The target is an outer membrane protein beta-barrel domain-containing protein from Ferrimonas, possibly just one domain of it.

Target sequence: MKRILMLLGLLSLPLSAQAAHGVAVGYQVGTESAVAIGVGRWDLSVGTERFVVNVDRRFHTKEFPALYFGLGGQVSEDSNAPVGLRTKVGLSARADMVELFGEVVPNVTFGDAGDVDVDYALGLRIWF

Starting minibinder sequence: NKLLQLMIKAFITYLQLMVAVKNGDPDATPQLREALGETGVQLIEVEAELDAEDEEEEEEEENN

Folding the sequences together gives this model.
């Protein structure tokens, strides 16, 4: 009860519609489940079902601040496809300190089991 | 718009990389990865330039 009331109070603070700064933590689902971390304009995710780390740079334009493009990479413990490259296009919904986002991630992995695929993610992050 | 052009360039370079991987062309893949990395650095540099210009303009308006 008290924790929920404090969180509701924090969520009621008005925030700018501009790009987020600072640090965020949250969770995403979709093709894979992961902890979603933001540091400034960098998106990080760490898989919950297998060891995989994704690092992307997120880019926004001023005309469409909800729309973003990302470019980054992936490393995993899968010795047959241990590294990959990512690009992404997504939408981030405006909130006080709460971010809802959805993205499509064309990716390529390299190695004996390397392949080309299109992943998707839907998630939520809390910015501090 | 230079930032948008670089975003499009990065996306096209990435598509070329996807095609090279699908075709099993190992000689093209390292070159495309390097080109994508260089384009990514250019995106960050242009973004930083635009951010610096925006901050300078905002300060001038506030003082005037």

All structures here are predicted, and every rise, fall or lack of change in binding is computed rather than measured.

What does V21→N/D51→N do to the starting binder?

Computed binding goes down. The substitutions make a hydrophobic position in the first helix polar and remove a charge from the second helix. Neither the start nor this candidate can be placed reliably on the target, so contacts offer no explanation.

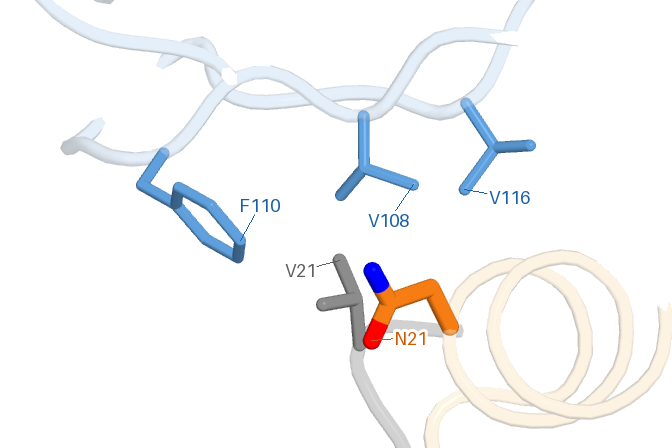
V21→N near target V108, F110 and V116, with the old side chain in gray, the new one in orange and target residues in blue. Each close-up shows one of several predicted models, with close polar atoms joined by dashes; the discussion ignores those that don't recur across predictions.

How does the start fare with L17→E/M18→V, both in the first helix?

This pair lowers computed binding. Glutamate replaces a hydrophobic side chain with a charged one, and valine is shorter than methionine and less suited to a helix. Either could matter, but the binding mode is too uncertain to say.

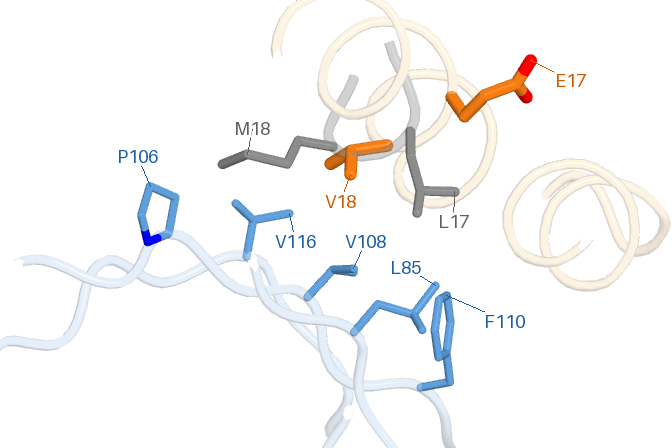
L17→E/M18→V with target L85, P106, V108, F110 and V116.

What follows from F11→R/D51→E?

Computed binding again falls below that of the start. An aromatic ring in the first helix gives way to a positive charge, and an acid in the second grows longer. No dependable pose emerges to show why, and the starting design stays.

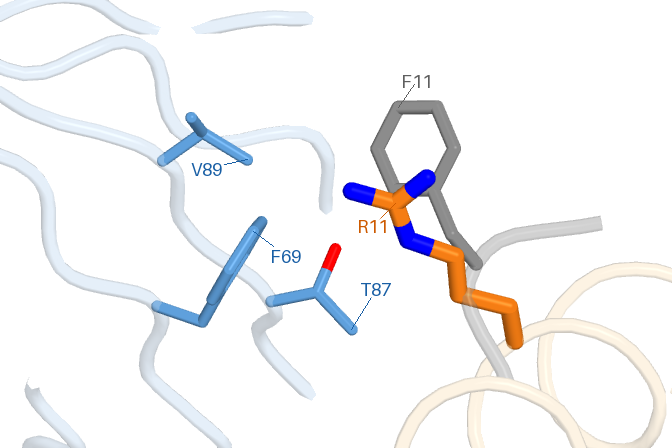
F11→R with target F69, T87 and V89.

What happens with Y14→Q, in the first helix?

Computed binding goes up sharply, and the binder now settles into a well-defined pose. Its Q14 hydrogen-bonds to the backbone of target L85 and P106 and rests against R86 and T87, in the target's strands. The flexible amide probably reaches backbone groups that tyrosine's rigidly held hydroxyl cannot satisfy. This candidate becomes the best design so far.

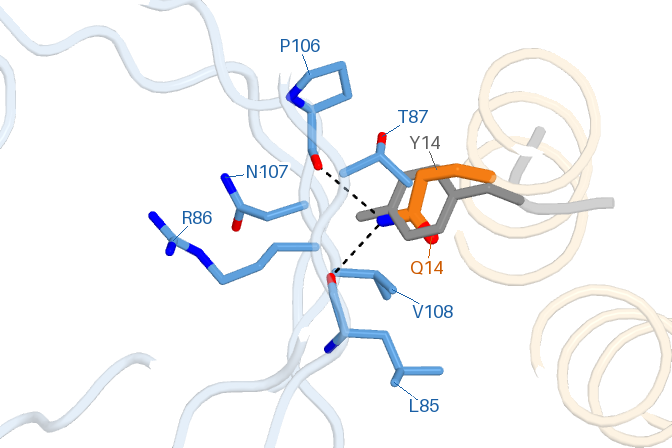
Y14→Q among target L85, R86, T87 and P106.

With Q14 in place, what is the effect of F11→L/E55→A?

Together they raise computed binding. Binder F11 lies against target F69, V89 and P106, whereas leucine keeps only V89, and binder L15 also loses touch with P106. Position 55, in the second helix, has no lasting contact in either form. The contacts therefore do not explain the gain, and neither substitution can be credited alone. Both are carried forward.

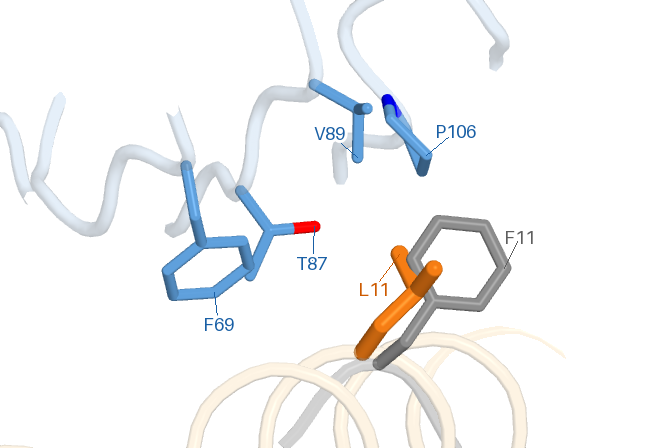
F11→L with target F69, T87, V89 and P106.

What does V21→P/K22→D do to the best design so far?

Computed binding drops steeply. Binder V21 packs against target V108 and V116, and K22 forms a salt bridge with target D115. The replacements keep none of this, and binder M18 loses target N107. Proline probably distorts the first helix, while aspartate would be repelled by D115.

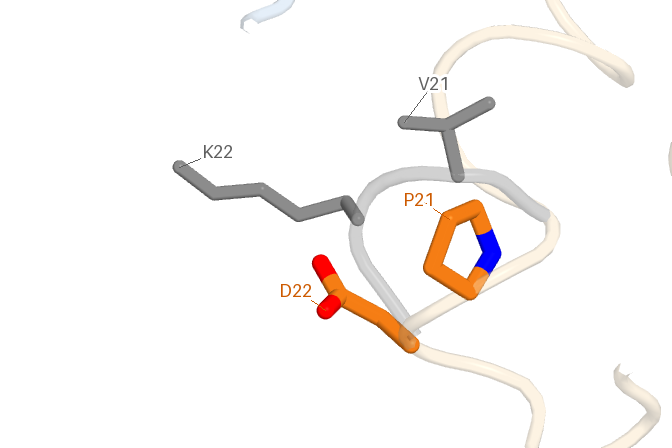
V21→P/K22→D, with the old binder laid onto the new pose and no target residue close enough to draw.

How does I44→T/E47→R, in the second helix, turn out?

There is a large fall in computed binding, and the pose becomes unreliable. In the best design so far, binder I44 and E47 both lean on target F59, and E47 forms salt bridges with target R41 and R57. An arginine would face like charges there, and threonine offers F59 less hydrophobic surface. The pairing leaves each one's share unknown.

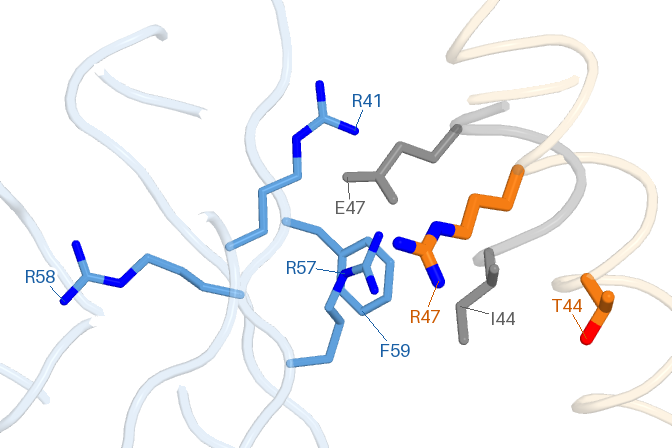
I44→T/E47→R laid onto the earlier design's pose, with target R41, R57, R58 and F59.

What about R33→N, also in the second helix?

Computed binding goes down. Binder R33 lies across target L85 and F110, which asparagine only grazes, and a regained contact between binder L15 and target P106 does not make up for it. Arginine seems useful here for its reach, since its long side chain can cover hydrophobic neighbours.

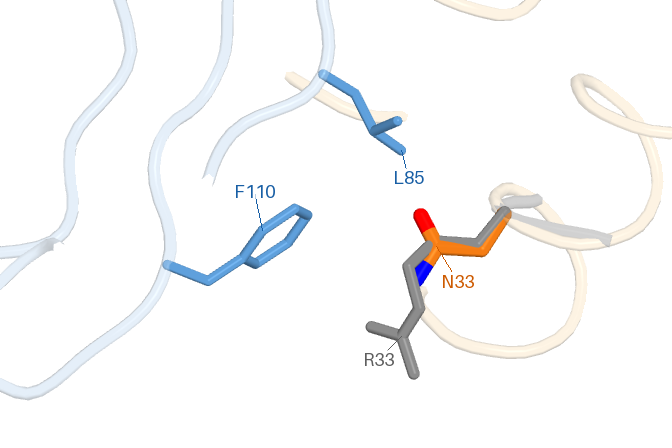
R33→N beside target L85 and F110.

Where does Q14→F/L43→M leave the design?

It leaves computed binding lower. Binder F14 gives up the backbone hydrogen bonds but spreads over target L85, R86, T87, P106, N107 and V108. Nearby, binder L17 loses V108, and M18 shifts from N107 to V108. In the second helix, M43 touches target F59 and F69 just as leucine does. This candidate alone cannot show which substitution is costly.

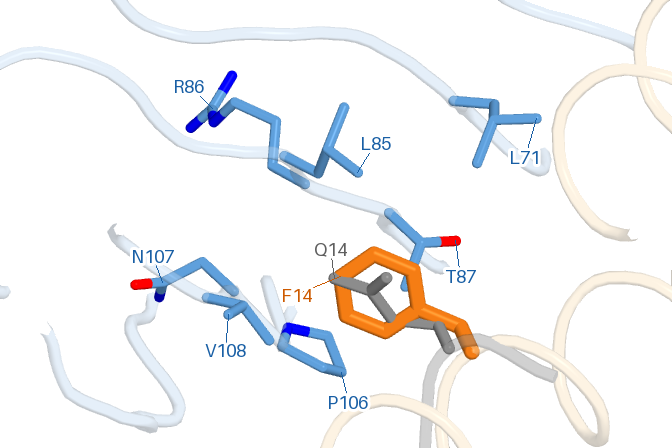
Q14→F with target L85, R86, T87, P106, N107 and V108.

What does L3→F, near the start of the first helix, do?

Computed binding stays about the same. Binder L3 only brushes H60 and T61 in a target loop. Phenylalanine reaches target F59, but binder M7 loses H60, so gain and loss may cancel. The design keeps its leucine.

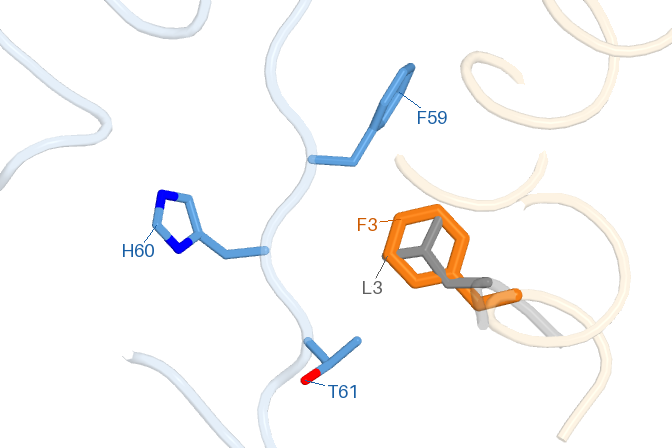
L3→F with target F59, H60 and T61.

How does the design respond to N1→D/L36→I?

Computed binding declines. At the binder's tip, N1 hydrogen-bonds to target E63, a link lost with aspartate, plausibly because the acids repel. In the second helix, I36 keeps leucine's contact with target L71 and adds L85, while binder R33 loses L85 and L15 regains P106. Either the lost bond or the rearranged packing could be responsible.

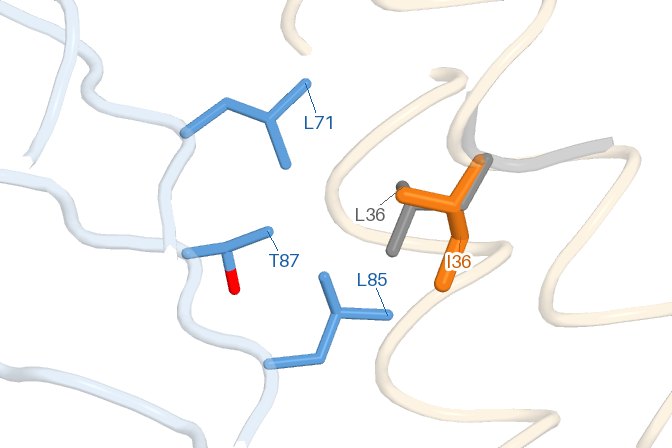
L36→I with target L71, L85 and T87.

What is the result of Q14→Y/D54→W?

Computed binding goes far down, and no reliable pose remains. Tyrosine removes the amide that bonds to the backbone of target L85 and P106, and tryptophan removes the acid that pairs with target K62 from the second helix. The earlier gain from Y14→Q makes tyrosine a likely cause, though W54 may add to the loss.

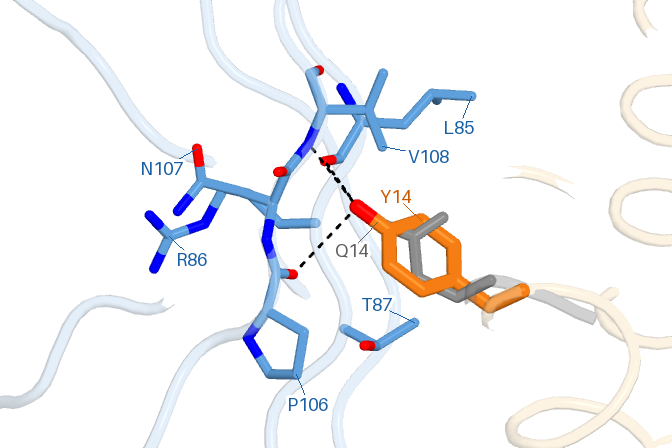
Q14→Y among target L85, R86, T87 and P106.

What comes of A10→Q/E47→R?

The pair sends computed binding sharply down and leaves the pose uncertain. Binder A10, in the first helix, sits against target F69, where a longer, polar side chain may fit poorly. R47 again puts a positive charge by target R41 and R57. Both candidates with this reversal suffer heavily, which casts suspicion on it, although neither isolates it.

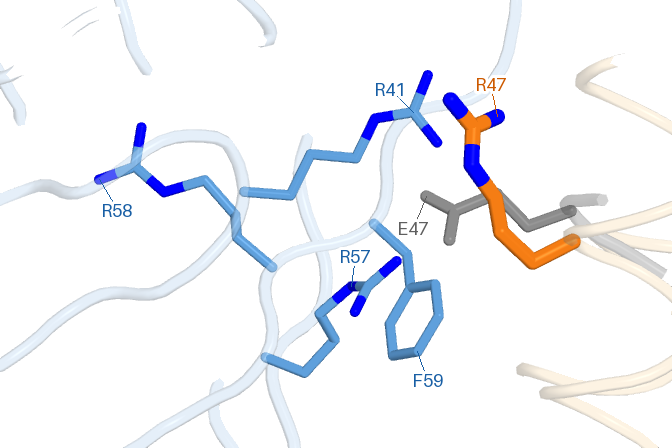
E47→R laid onto the earlier design's pose, with target R41, R57, R58 and F59.

How does A10→I/V21→F, with both side chains enlarged, compare?

Computed binding is much lower. Binder F21 keeps target V108 and V116 and adds F110, G114 and D115. However, I10 touches target T87 in place of F69, and binder L43 loses F69 too. The added bulk may keep the helices from seating properly around F69, so wider contact at one position need not help the whole.

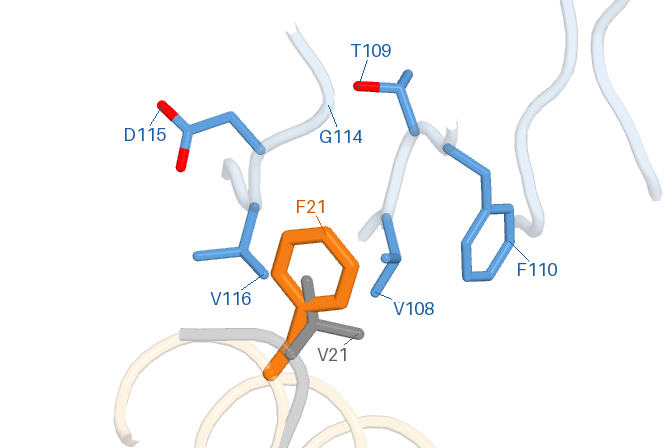
V21→F with target V108, F110, G114, D115 and V116.

What does E47→P do by itself?

Computed binding plunges, and the binder can no longer be placed with confidence. Proline cannot form glutamate's salt bridges with target R41 and R57, and it probably disturbs the second helix. This single substitution shows that the position is sensitive, without separating lost charge from backbone strain.

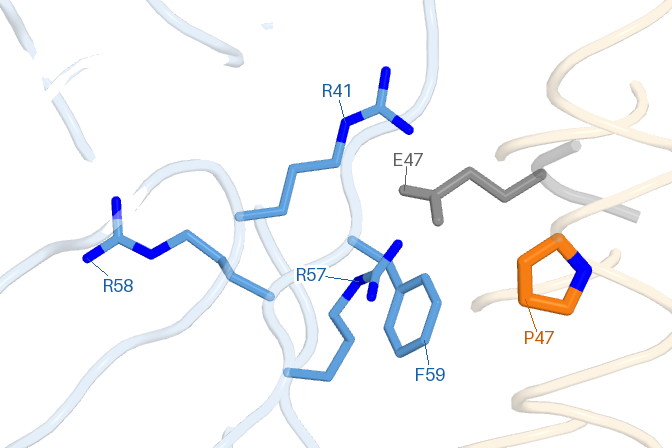
E47→P laid onto the earlier design's pose, with target R41, R57, R58 and F59.

And Q14→F by itself?

Computed binding is essentially unchanged, and Q14 is retained. The ring again covers target L85 to T87 and P106 to V108, with the same shifts at binder L17 and M18. Broad packing apparently offsets the lost hydrogen bonds. This points to L43→M as the cost in the earlier pair, at least alongside F14. It also suggests that tyrosine's trouble lies in its hydroxyl, since a similar ring is tolerated.

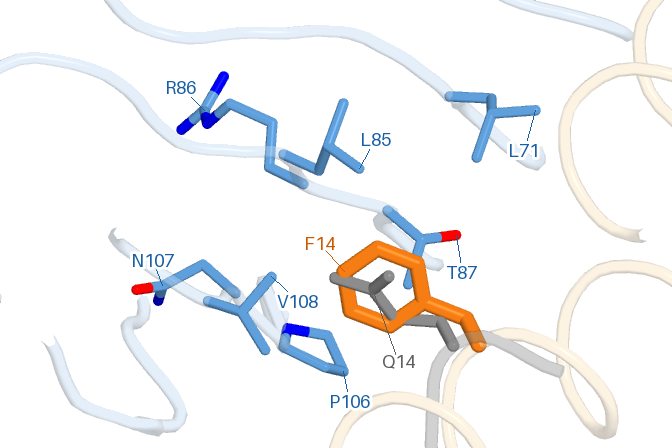
Q14→F with target L85, R86, T87, P106, N107 and V108.

What does N1→S/I44→L bring?

Computed binding goes up. Binder S1 preserves the hydrogen bond to target E63. L44 keeps target F59 and also reaches R57, while binder L15 regains P106. Leucine's shape and greater preference for helices may help, but serine's part cannot be separated from it. Both substitutions are kept.

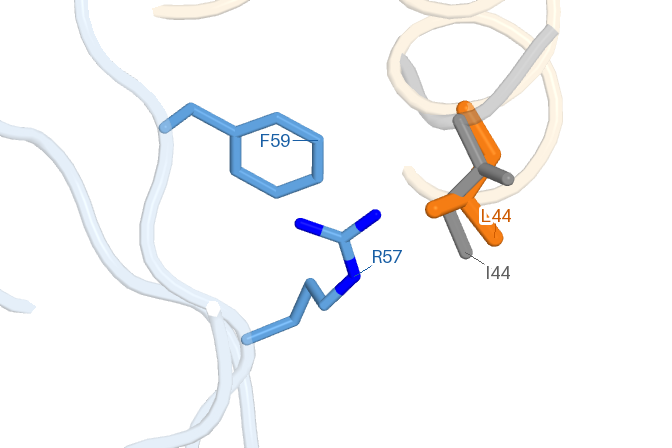
I44→L beside target R57 and F59.

That candidate is the best design overall. It carries N1→S/F11→L/Y14→Q/I44→L/E55→A, with a confidently predicted interface and computed binding far above the start.

Final sequence: SKLLQLMIKALITQLQLMVAVKNGDPDATPQLREALGETGVQLLEVEAELDAEDAEEEEEEENN

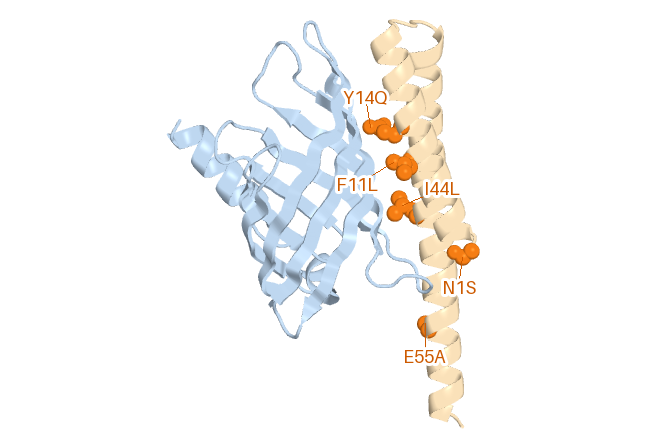
The final complex, with the target in pale blue, the binder in pale orange and the side chains that differ from the start as orange spheres.

For this target, the predictions favor a pair of helices laid across its strands, with hydrophobic packing flanked by matched charges. Binder position 14 favors glutamine bonded to the backbone of target L85 and P106, with phenylalanine about as good. Around it, the favored design has a small A10 and the larger M7 and L43 on target F69, L11 on V89, and L36 on L71. Binder L15, L17, M18 and V21 cover the patch formed by target P106, V108 and V116. A long side chain at 33 reaches target L85 and F110, and L44 rests on R57 and F59.

Among polar contacts, the predictions favor binder E47 facing target R41 and R57, supported by D51 with R41, D54 with K62, and K22 with D115. A neutral hydrogen-bond donor at position 1 suits target E63.

The clearest things to avoid are tyrosine at 14, proline at 47 and the short asparagine at 33. On evidence from paired substitutions, the predictions also disfavor like charges facing each other at 1, 22 or 47, proline at 21, methionine at 43, and enlarging 10 and 21 together.